Reshaping a nanobody against MobB

The surface this nanobody covers is a patch of loops, helix ends and strand edges where the two ends of the target chain come together. The target is molybdopterin-guanine dinucleotide biosynthesis protein MobB from Secundilactobacillus. Nothing here is measured in an experiment: structures and binding effects are all computed predictions.

Target sequence: MATSFQIIGFKKSGKTAVTEEVTQILTQRGFNVSVFKHDRHRATMDKAGTDTDRFTNAGAENVILQSDSGLFLHRTASSPLDLTQIIQWLGREADLVLVEGYKMASFKKLVLLRPSDHRSDFMTVSNIVRFASLQDHPEADLVGQTAIVDWLINTLTKGENDD

Starting nanobody: QVQLVESGGGLVQAGGSLRLSCAASRRDTSDDSMAWFRQAPGKEREFVAKIRWSDGRTTYGDSVKGRFTISRDKGKNTVYLQMDSLKPEDTAVYYCAAMVKVSSGGISYFKGYWGQGTQVTVSS

Predicted complex (target, then binder):
Amino acid sequence: MATSFQIIGFKKSGKTAVTEEVTQILTQRGFNVSVFKHDRHRATMDKAGTDTDRFTNAGAENVILQSDSGLFLHRTASSPLDLTQIIQWLGREADLVLVEGYKMASFKKLVLLRPSDHRSDFMTVSNIVRFASLQDHPEADLVGQTAIVDWLINTLTKGENDD
Amino acid sequence: QVQLVESGGGLVQAGGSLRLSCAASRRDTSDDSMAWFRQAPGKEREFVAKIRWSDGRTTYGDSVKGRFTISRDKGKNTVYLQMDSLKPEDTAVYYCAAMVKVSSGGISYFKGYWGQGTQVTVSS
């Protein structure tokens, strides 16, 4: 089973930049990394006019494209889906699953604060290990992208000399 | 603790082949992986190849894809690195590593255990 860890925060808190850099470093070190991103806003999921888009517009609830370049799945069905089980499924094939967002999930997590944010904005969120910010912030345990990424790498991986 | 012993290093001419072995002192769990890294003088340690013990899934560094093959023998607790089409830039000390999943303080992480290394020298 993969190790899962969440990175959460409001829009423009730096979640994407931190998750991307951690993914790059872990991948360069030979880890198989999967990323699950949860976005509560409506997102553009497919490119207009493609075959897959046409099938969705015709009413297909699930469209899968398997090609030489990869697998693409677009689900528009309204029935509930257990996102925790999807994250666990990713974990069967990966060493690590980074979960960007999904603040109500129960994985261990780091919270990114924008300058205007406070710890109290996250009082209902479980399993917070650290508060951090890309900018100076009086409530952050970690400040700056380098410090945050180093902390994440050291938390998720340890060498022989770390004990 | 995991004790790792590499063997099979040596001197080989460019274009040649070499096979490295790494014997592990302990049985693996389903989440453990074995890996090869290398370090040339004055350079950072570089990821070469990894194999997941349970299902044999492999991952390769970009510089060795298509030339190197990692494999395992679960019965002997041993991993192998078959190195073909060797180039002078493959000259390095090659380290076997175990990447062991550990839980502490409620956080799961990977801990690395390392062998002493074996020298591979590729002459032009």

Numbering runs sequentially along each chain, with no antibody scheme. Every edit is to the binder, and each variant is built on and compared with the reference, the best design so far.

What do Arg52Leu, Lys101Asn and Tyr109Arg do together? In CDR2, Arg52 grazes target Arg92 through Asp95. In CDR3, Lys101 hydrogen-bonds to the target's Met1 backbone and rests on Thr3, while Tyr109 lies against target Leu156 and Lys158. The variant comes out far behind in the prediction. It has no reliable pose from which to assign blame.

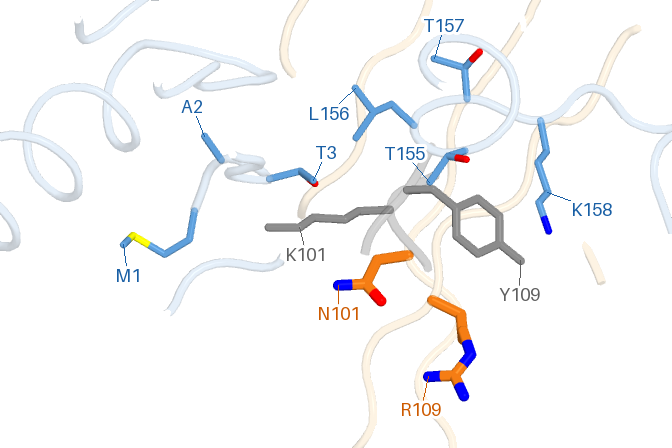
Tyr109Arg and Lys101Asn laid onto the earlier pose near target Met1, Thr3, Leu156 and Lys158, with old side chains gray, new ones orange and target residues blue. In every panel, a dashed line is a polar contact in that particular model; some don't hold up in repeat predictions, and the text doesn't count them.

How about Ile107Val, Tyr109Phe and Lys111Arg, all in CDR3? Ile107 sits against target Val129 and Thr155, Tyr109 against Leu156 and Lys158, and Lys111 forms a salt bridge with target Asp163. Computed binding goes down sharply. Phenylalanine keeps tyrosine's contacts, but the shorter valine only brushes Thr155 and arginine loses the salt bridge, so thinner contact may be responsible.

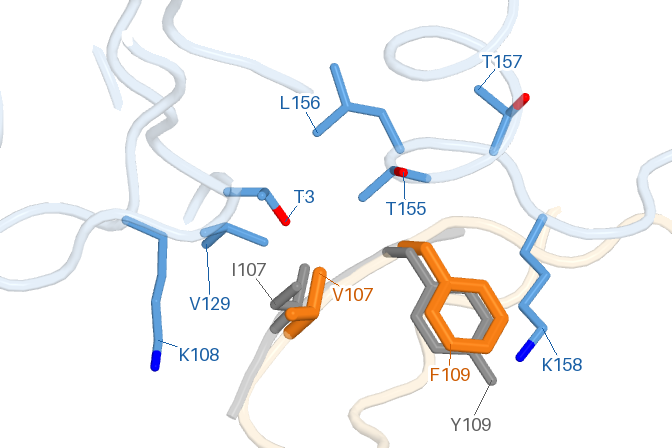
Tyr109Phe and Ile107Val near target Val129, Thr155, Leu156 and Lys158.

What happens with Lys101Arg, Ser108Thr and Lys111Tyr? Lys101 and Ser108 both touch target Thr3, and Lys111 pairs with Asp163. This is expected to be a much weaker binder. The pose shifts: Tyr111 meets target Gly30 and Phe31, Arg101 and Thr108 hardly reach the target, and binder Ile107 leaves Val129 and Thr155. The rearrangement may matter more than any one side chain.

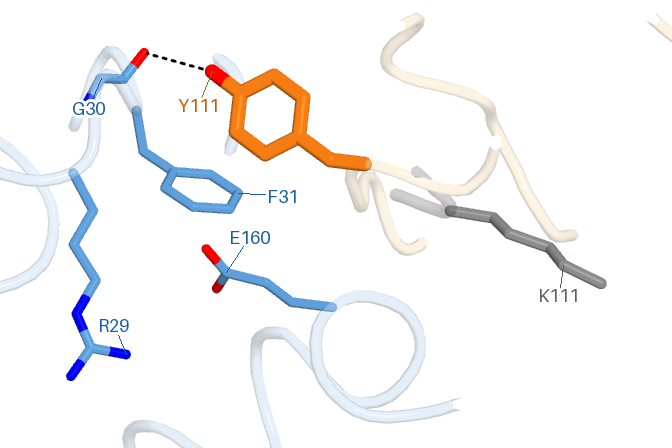
Lys111Tyr near target Gly30 and Phe31, with the old binder laid onto the new pose.

Where do Ser33Gly, Lys50Ser and Arg57Tyr lead? Ser33 in CDR1 skims target Asp95. In CDR2, Lys50 forms a salt bridge with Asp95 and hydrogen-bonds to target Gly30 and Asn32, while Arg57 bonds to the Glu93 backbone. The variant is predicted to bind far worse. It docks differently, with Tyr57 on target Pro138, which suggests that the lost polar contacts help locate the binder.

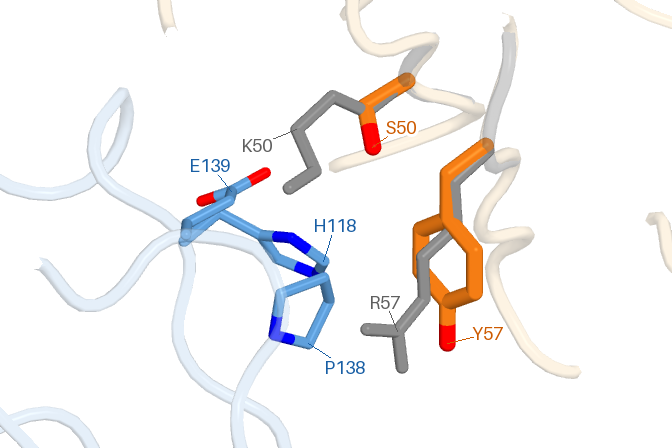
Lys50Ser and Arg57Tyr near target His118, Pro138 and Glu139, with the old binder laid onto the new pose.

What about Thr59Val, Ser108Glu and Tyr109Trp? Thr59 in CDR2 hydrogen-bonds to target Asn32, Ser108 touches Thr3, and Tyr109 covers Leu156 and Lys158. The set is predicted to be very harmful. No dependable pose emerges. Valine lacks threonine's hydroxyl for the Asn32 bond, but that is only one possible cause.

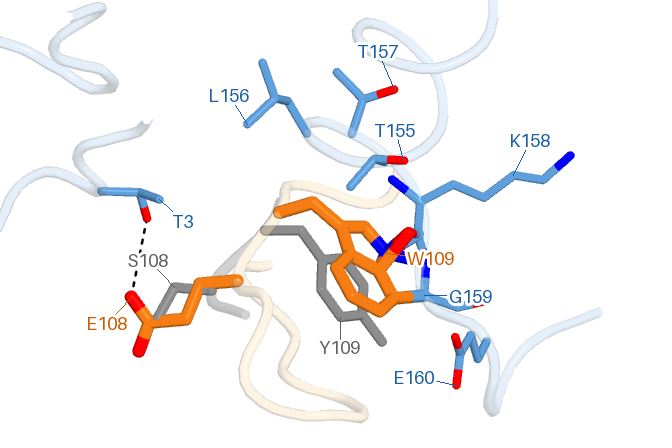
Tyr109Trp and Ser108Glu near target Thr3, Leu156 and Lys158.

How does the pair Ser33Asn and Tyr109Thr fare? Ser33 is at the fringe of target Asp95, and Tyr109 leans on Leu156 and Lys158. Computed binding falls a long way. Yet Asn33 gains a hydrogen bond to Asp95 and Thr109 keeps both of tyrosine's partners, so the contacts do not explain the drop.

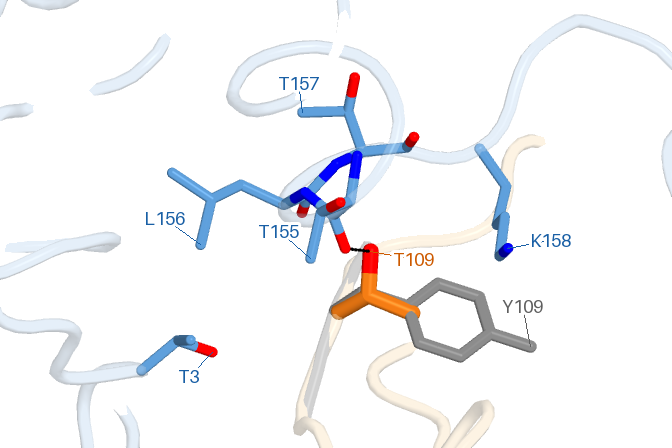
Tyr109Thr near target Leu156 and Lys158.

What comes of Arg57Trp, Gly106Ser and Tyr109Phe? Arg57 bonds to the target's Glu93 backbone, Gly106 in CDR3 grazes target Lys108, and Tyr109 meets Leu156 and Lys158. The prediction puts this variant far behind. Its pose is uncertain, though losing Arg57's hydrogen bond or glycine's flexibility could contribute.

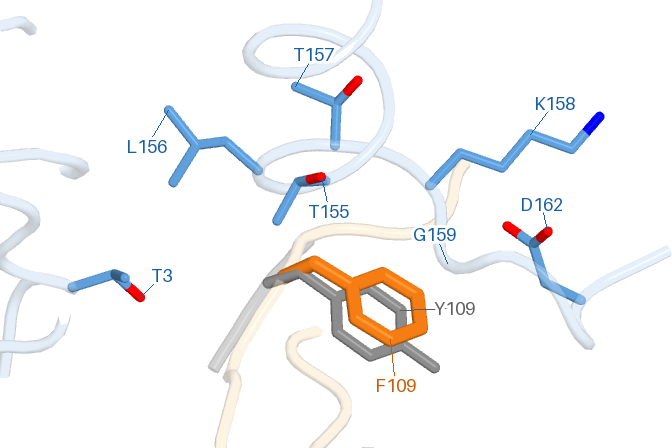
Tyr109Phe near target Leu156, Thr157 and Lys158.

How does CDR3 take Gly106Leu, Phe110Asp and Tyr113Arg? Gly106 and Tyr113 make only glancing contact, with target Lys108 and Glu160 respectively. Phe110 nestles against target Phe31, Asp95 and Leu96, and its backbone hydrogen-bonds to those of Leu156 and Lys158. The variant is predicted to bind worse. In a shifted pose, Leu106 reaches Leu156, Arg113 has no steady partner, and Asp110 trades phenylalanine's nest and backbone bonds for a salt bridge with Lys158. A charge probably suits that largely greasy spot poorly.

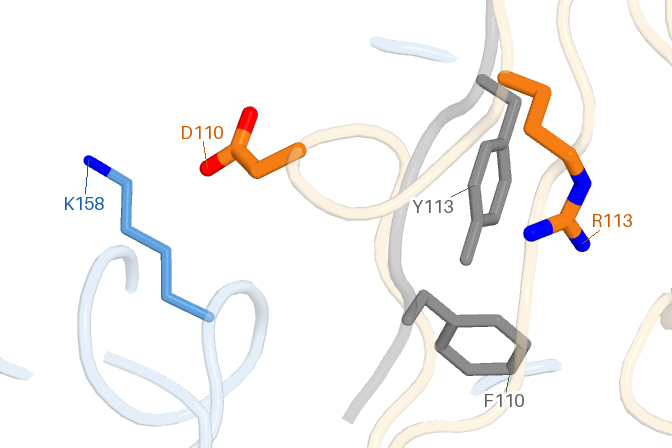
Phe110Asp and Tyr113Arg with target Lys158, the old binder laid onto the new pose.

What about Phe110Ile, Lys111Glu and Gly112Thr? Phe110 occupies the spot by target Phe31 and Leu96, Lys111 pairs with Asp163, and Gly112 makes backbone bonds to Lys158 and Glu160. This variant comes out ahead in the prediction and becomes the reference. Ile110 preserves phenylalanine's contacts, so a ring appears unnecessary. Glu111 lies against Lys158, Thr112 keeps the backbone bond to it, and binder Trp114 gains a bond to the target's Gly159 backbone. The three edits may jointly fit the target's tail better.

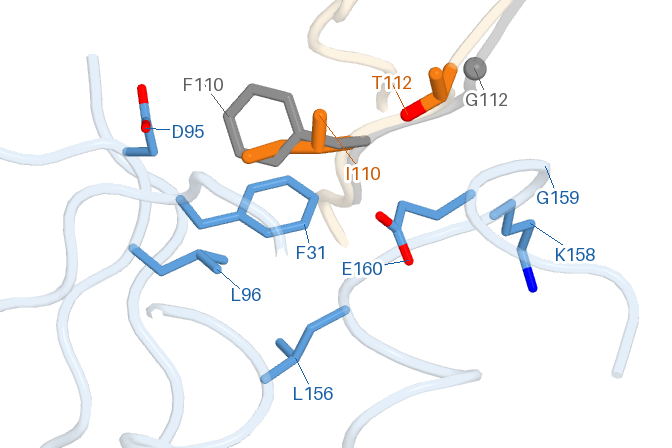
Phe110Ile and Gly112Thr near target Phe31, Leu96, Leu156, Lys158 and Glu160.

What is the effect of Asp31Glu and Ser108Arg? Asp31 in CDR1 bonds to the target's Met1 backbone, and Ser108 touches Thr3. Computed binding is about unchanged, and the reference stays. Glu31 keeps its bond and Arg108 adds contacts with Met1 and Thr3, perhaps offset by binder Arg52 losing a bond to the target's Arg92 backbone.

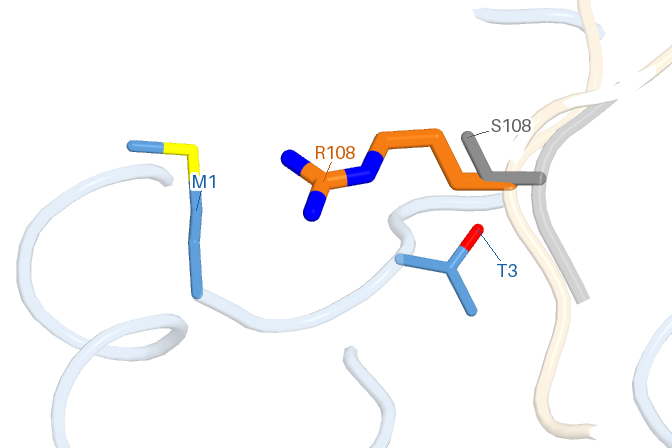
Ser108Arg near target Met1 and Thr3.

What do Met99Arg and Lys101Arg do in CDR3? Met99 rests on target Phe31, and Lys101 touches and hydrogen-bonds to Met1. The result is expected to be a stronger binder, and both edits carry forward. Arg99 retains Phe31 while adding a bond to the target's Arg29 backbone and a salt bridge with Glu160. Arg101 bonds to target Thr3 and the backbones of Met1 and Asp95. Arginine's reach and multiple hydrogen-bond donors probably suit these oxygens, although Lys101Arg made little contact in the earlier shifted pose.

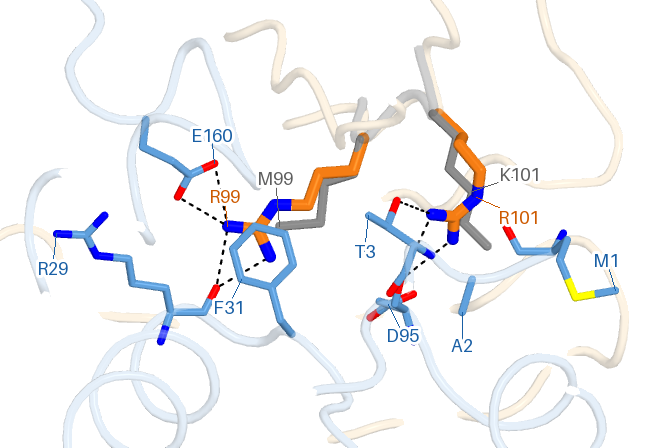
Lys101Arg and Met99Arg near target Met1, Thr3, Arg29, Phe31, Asp95 and Glu160.

How do Tyr109Val and Thr112Gln compare? Tyr109 still lies on target Leu156 and Lys158, while Thr112 bonds to the Lys158 backbone and to Glu160. Computed binding drops steeply. Valine no longer reaches Lys158, glutamine gives up the Glu160 bond, and binder Arg99 loses its salt bridge there too. A looser hold on the target's tail is a plausible cause.

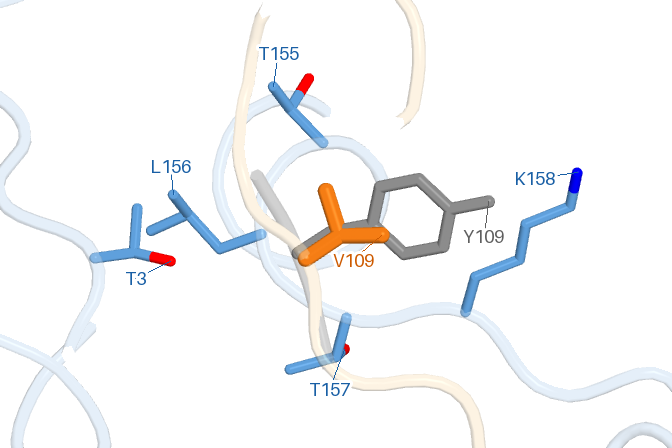
Tyr109Val near target Leu156 and Lys158.

What changes with Asp55Ser, Ser104Glu and Ser108Pro? Asp55 in CDR2 and Ser104 in CDR3 have no lasting target contact, whereas Ser108 hydrogen-bonds to target Thr3. The edits are predicted to be harmless but no real help, and are not kept. Positions 55 and 104 remain free. Proline exchanges hydrogen bonds for packing against target Ala2, Thr3, Ser4 and Leu96, possibly an even trade.

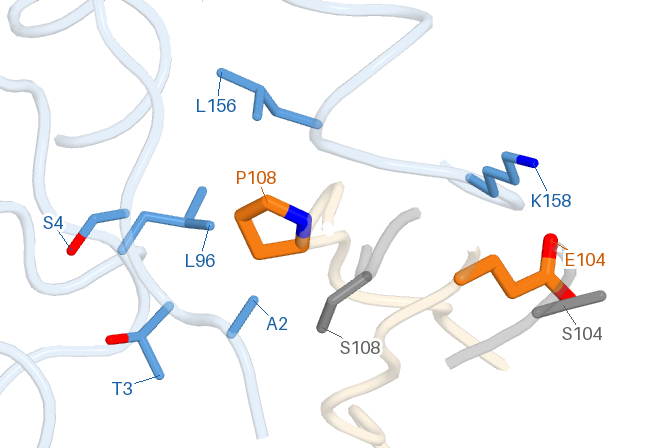
Ser108Pro and Ser104Glu, shown with target Ala2, Thr3, Ser4 and Leu96.

Where do Lys50Arg and Arg99Met leave the design? Lys50 links target Gly30, Asn32 and Asp95, and Arg99 links Arg29, Phe31 and Glu160. The variant is predicted to bind much worse. Arg50 keeps Gly30 and Asp95 but misses Asn32, while the restored methionine only skims Arg29 through Phe31. Either loss of polar bonds could contribute.

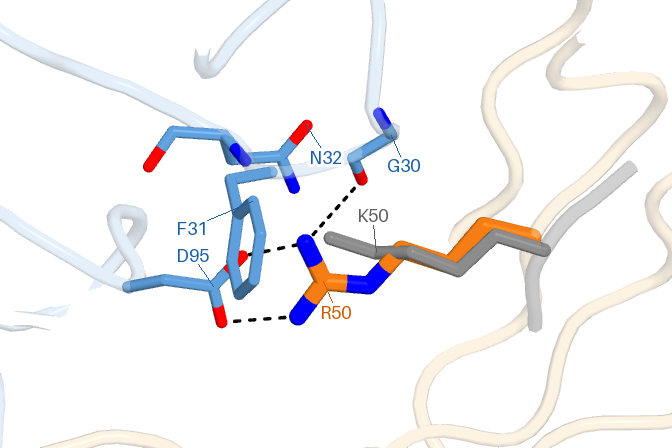
Lys50Arg near target Gly30, Asn32 and Asp95.

What happens when Ser54Gly, Ser108Pro and Tyr109Arg are combined? Ser54 in CDR2 has no steady partner, Ser108 bonds to target Thr3, and Tyr109 covers Leu156 and Lys158. Computed binding goes up, making this the reference. Gly54 stays out of contact. Pro108 packs against target Ala2 through Phe5, Leu96 and Leu156. Arg109 bonds to the backbones of target Asn154 and Thr155 at a helix end, which may outweigh the like charge of nearby Lys158. Both Pro108 and Arg109 appeared earlier in variants with no predicted gain, so any benefit seems to depend on context.

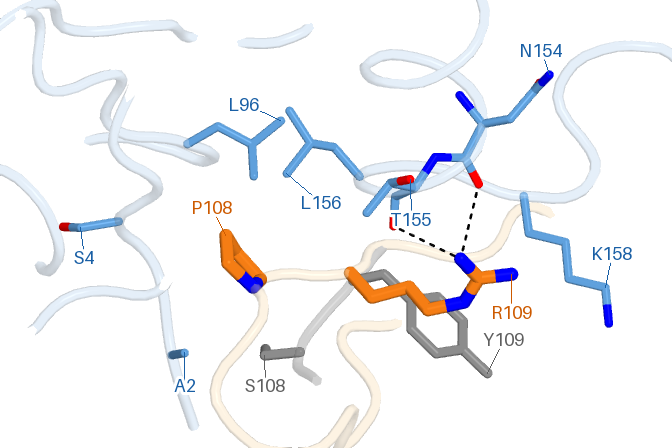
Ser108Pro and Tyr109Arg near target Ala2, Ser4, Leu96, Asn154, Thr155, Leu156 and Lys158.

What do Arg57Leu and Arg99Asp bring? Arg57 lies on target Asn32 and bonds to the Glu93 backbone, and Arg99 spans Arg29, Phe31 and Glu160. This is expected to be a far weaker binder. No trustworthy pose results, but leucine cannot make arginine's side-chain bonds, and aspartate would plausibly repel Glu160.

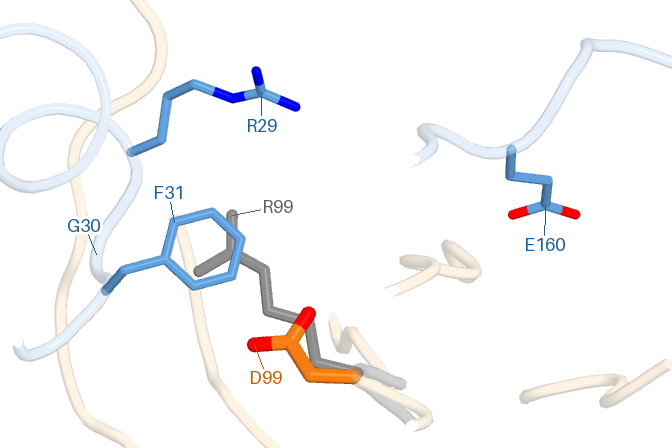
Arg99Asp near target Arg29, Phe31 and Glu160.

The best design overall carries Ser54Gly, Met99Arg, Lys101Arg, Ser108Pro, Tyr109Arg, Phe110Ile, Lys111Glu and Gly112Thr. It is predicted to bind far better than the starting nanobody, with a confidently modelled interface.

Final nanobody: QVQLVESGGGLVQAGGSLRLSCAASRRDTSDDSMAWFRQAPGKEREFVAKIRWGDGRTTYGDSVKGRFTISRDKGKNTVYLQMDSLKPEDTAVYYCAARVRVSSGGIPRIETYWGQGTQVTVSS

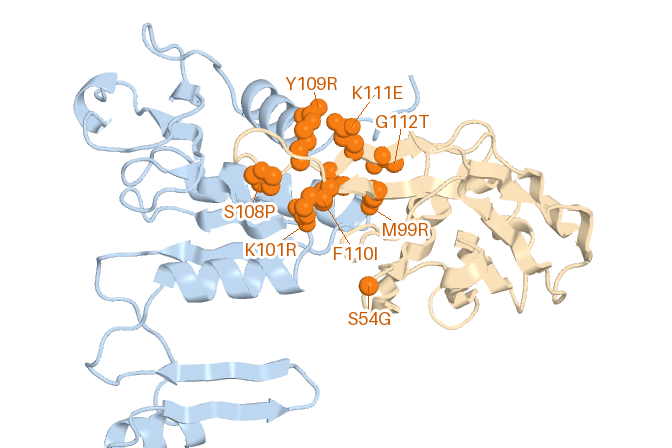
The whole final complex, with the target pale blue, the binder pale orange and side chains that differ from the start as orange spheres.

Against this target, the predictions favor a nonpolar CDR3 core surrounded by hydrogen-bonding side chains. Binder Ile107, Pro108 and Ile110 supply the packing around target Phe5, Phe31, Leu96, Val129 and Leu156. The backbones of Ile110 and Thr112 hold the target's tail at Lys158, assisted by Glu111 and framework Trp114. Arginines at 99, 101 and 109 reach target backbone oxygens, with Arg99 also pairing with Glu160. In CDR2, Lys50, Arg57 and Thr59 provide the polar groups for target Gly30, Asn32, Glu93 and Asp95.

The predictions disfavor replacing those CDR2 residues, putting an acid at 99 or 110, and using a small side chain at 109. Since the edits always come in groups, these preferences are inferences about combinations, and no single edit is proven to deserve the credit or blame.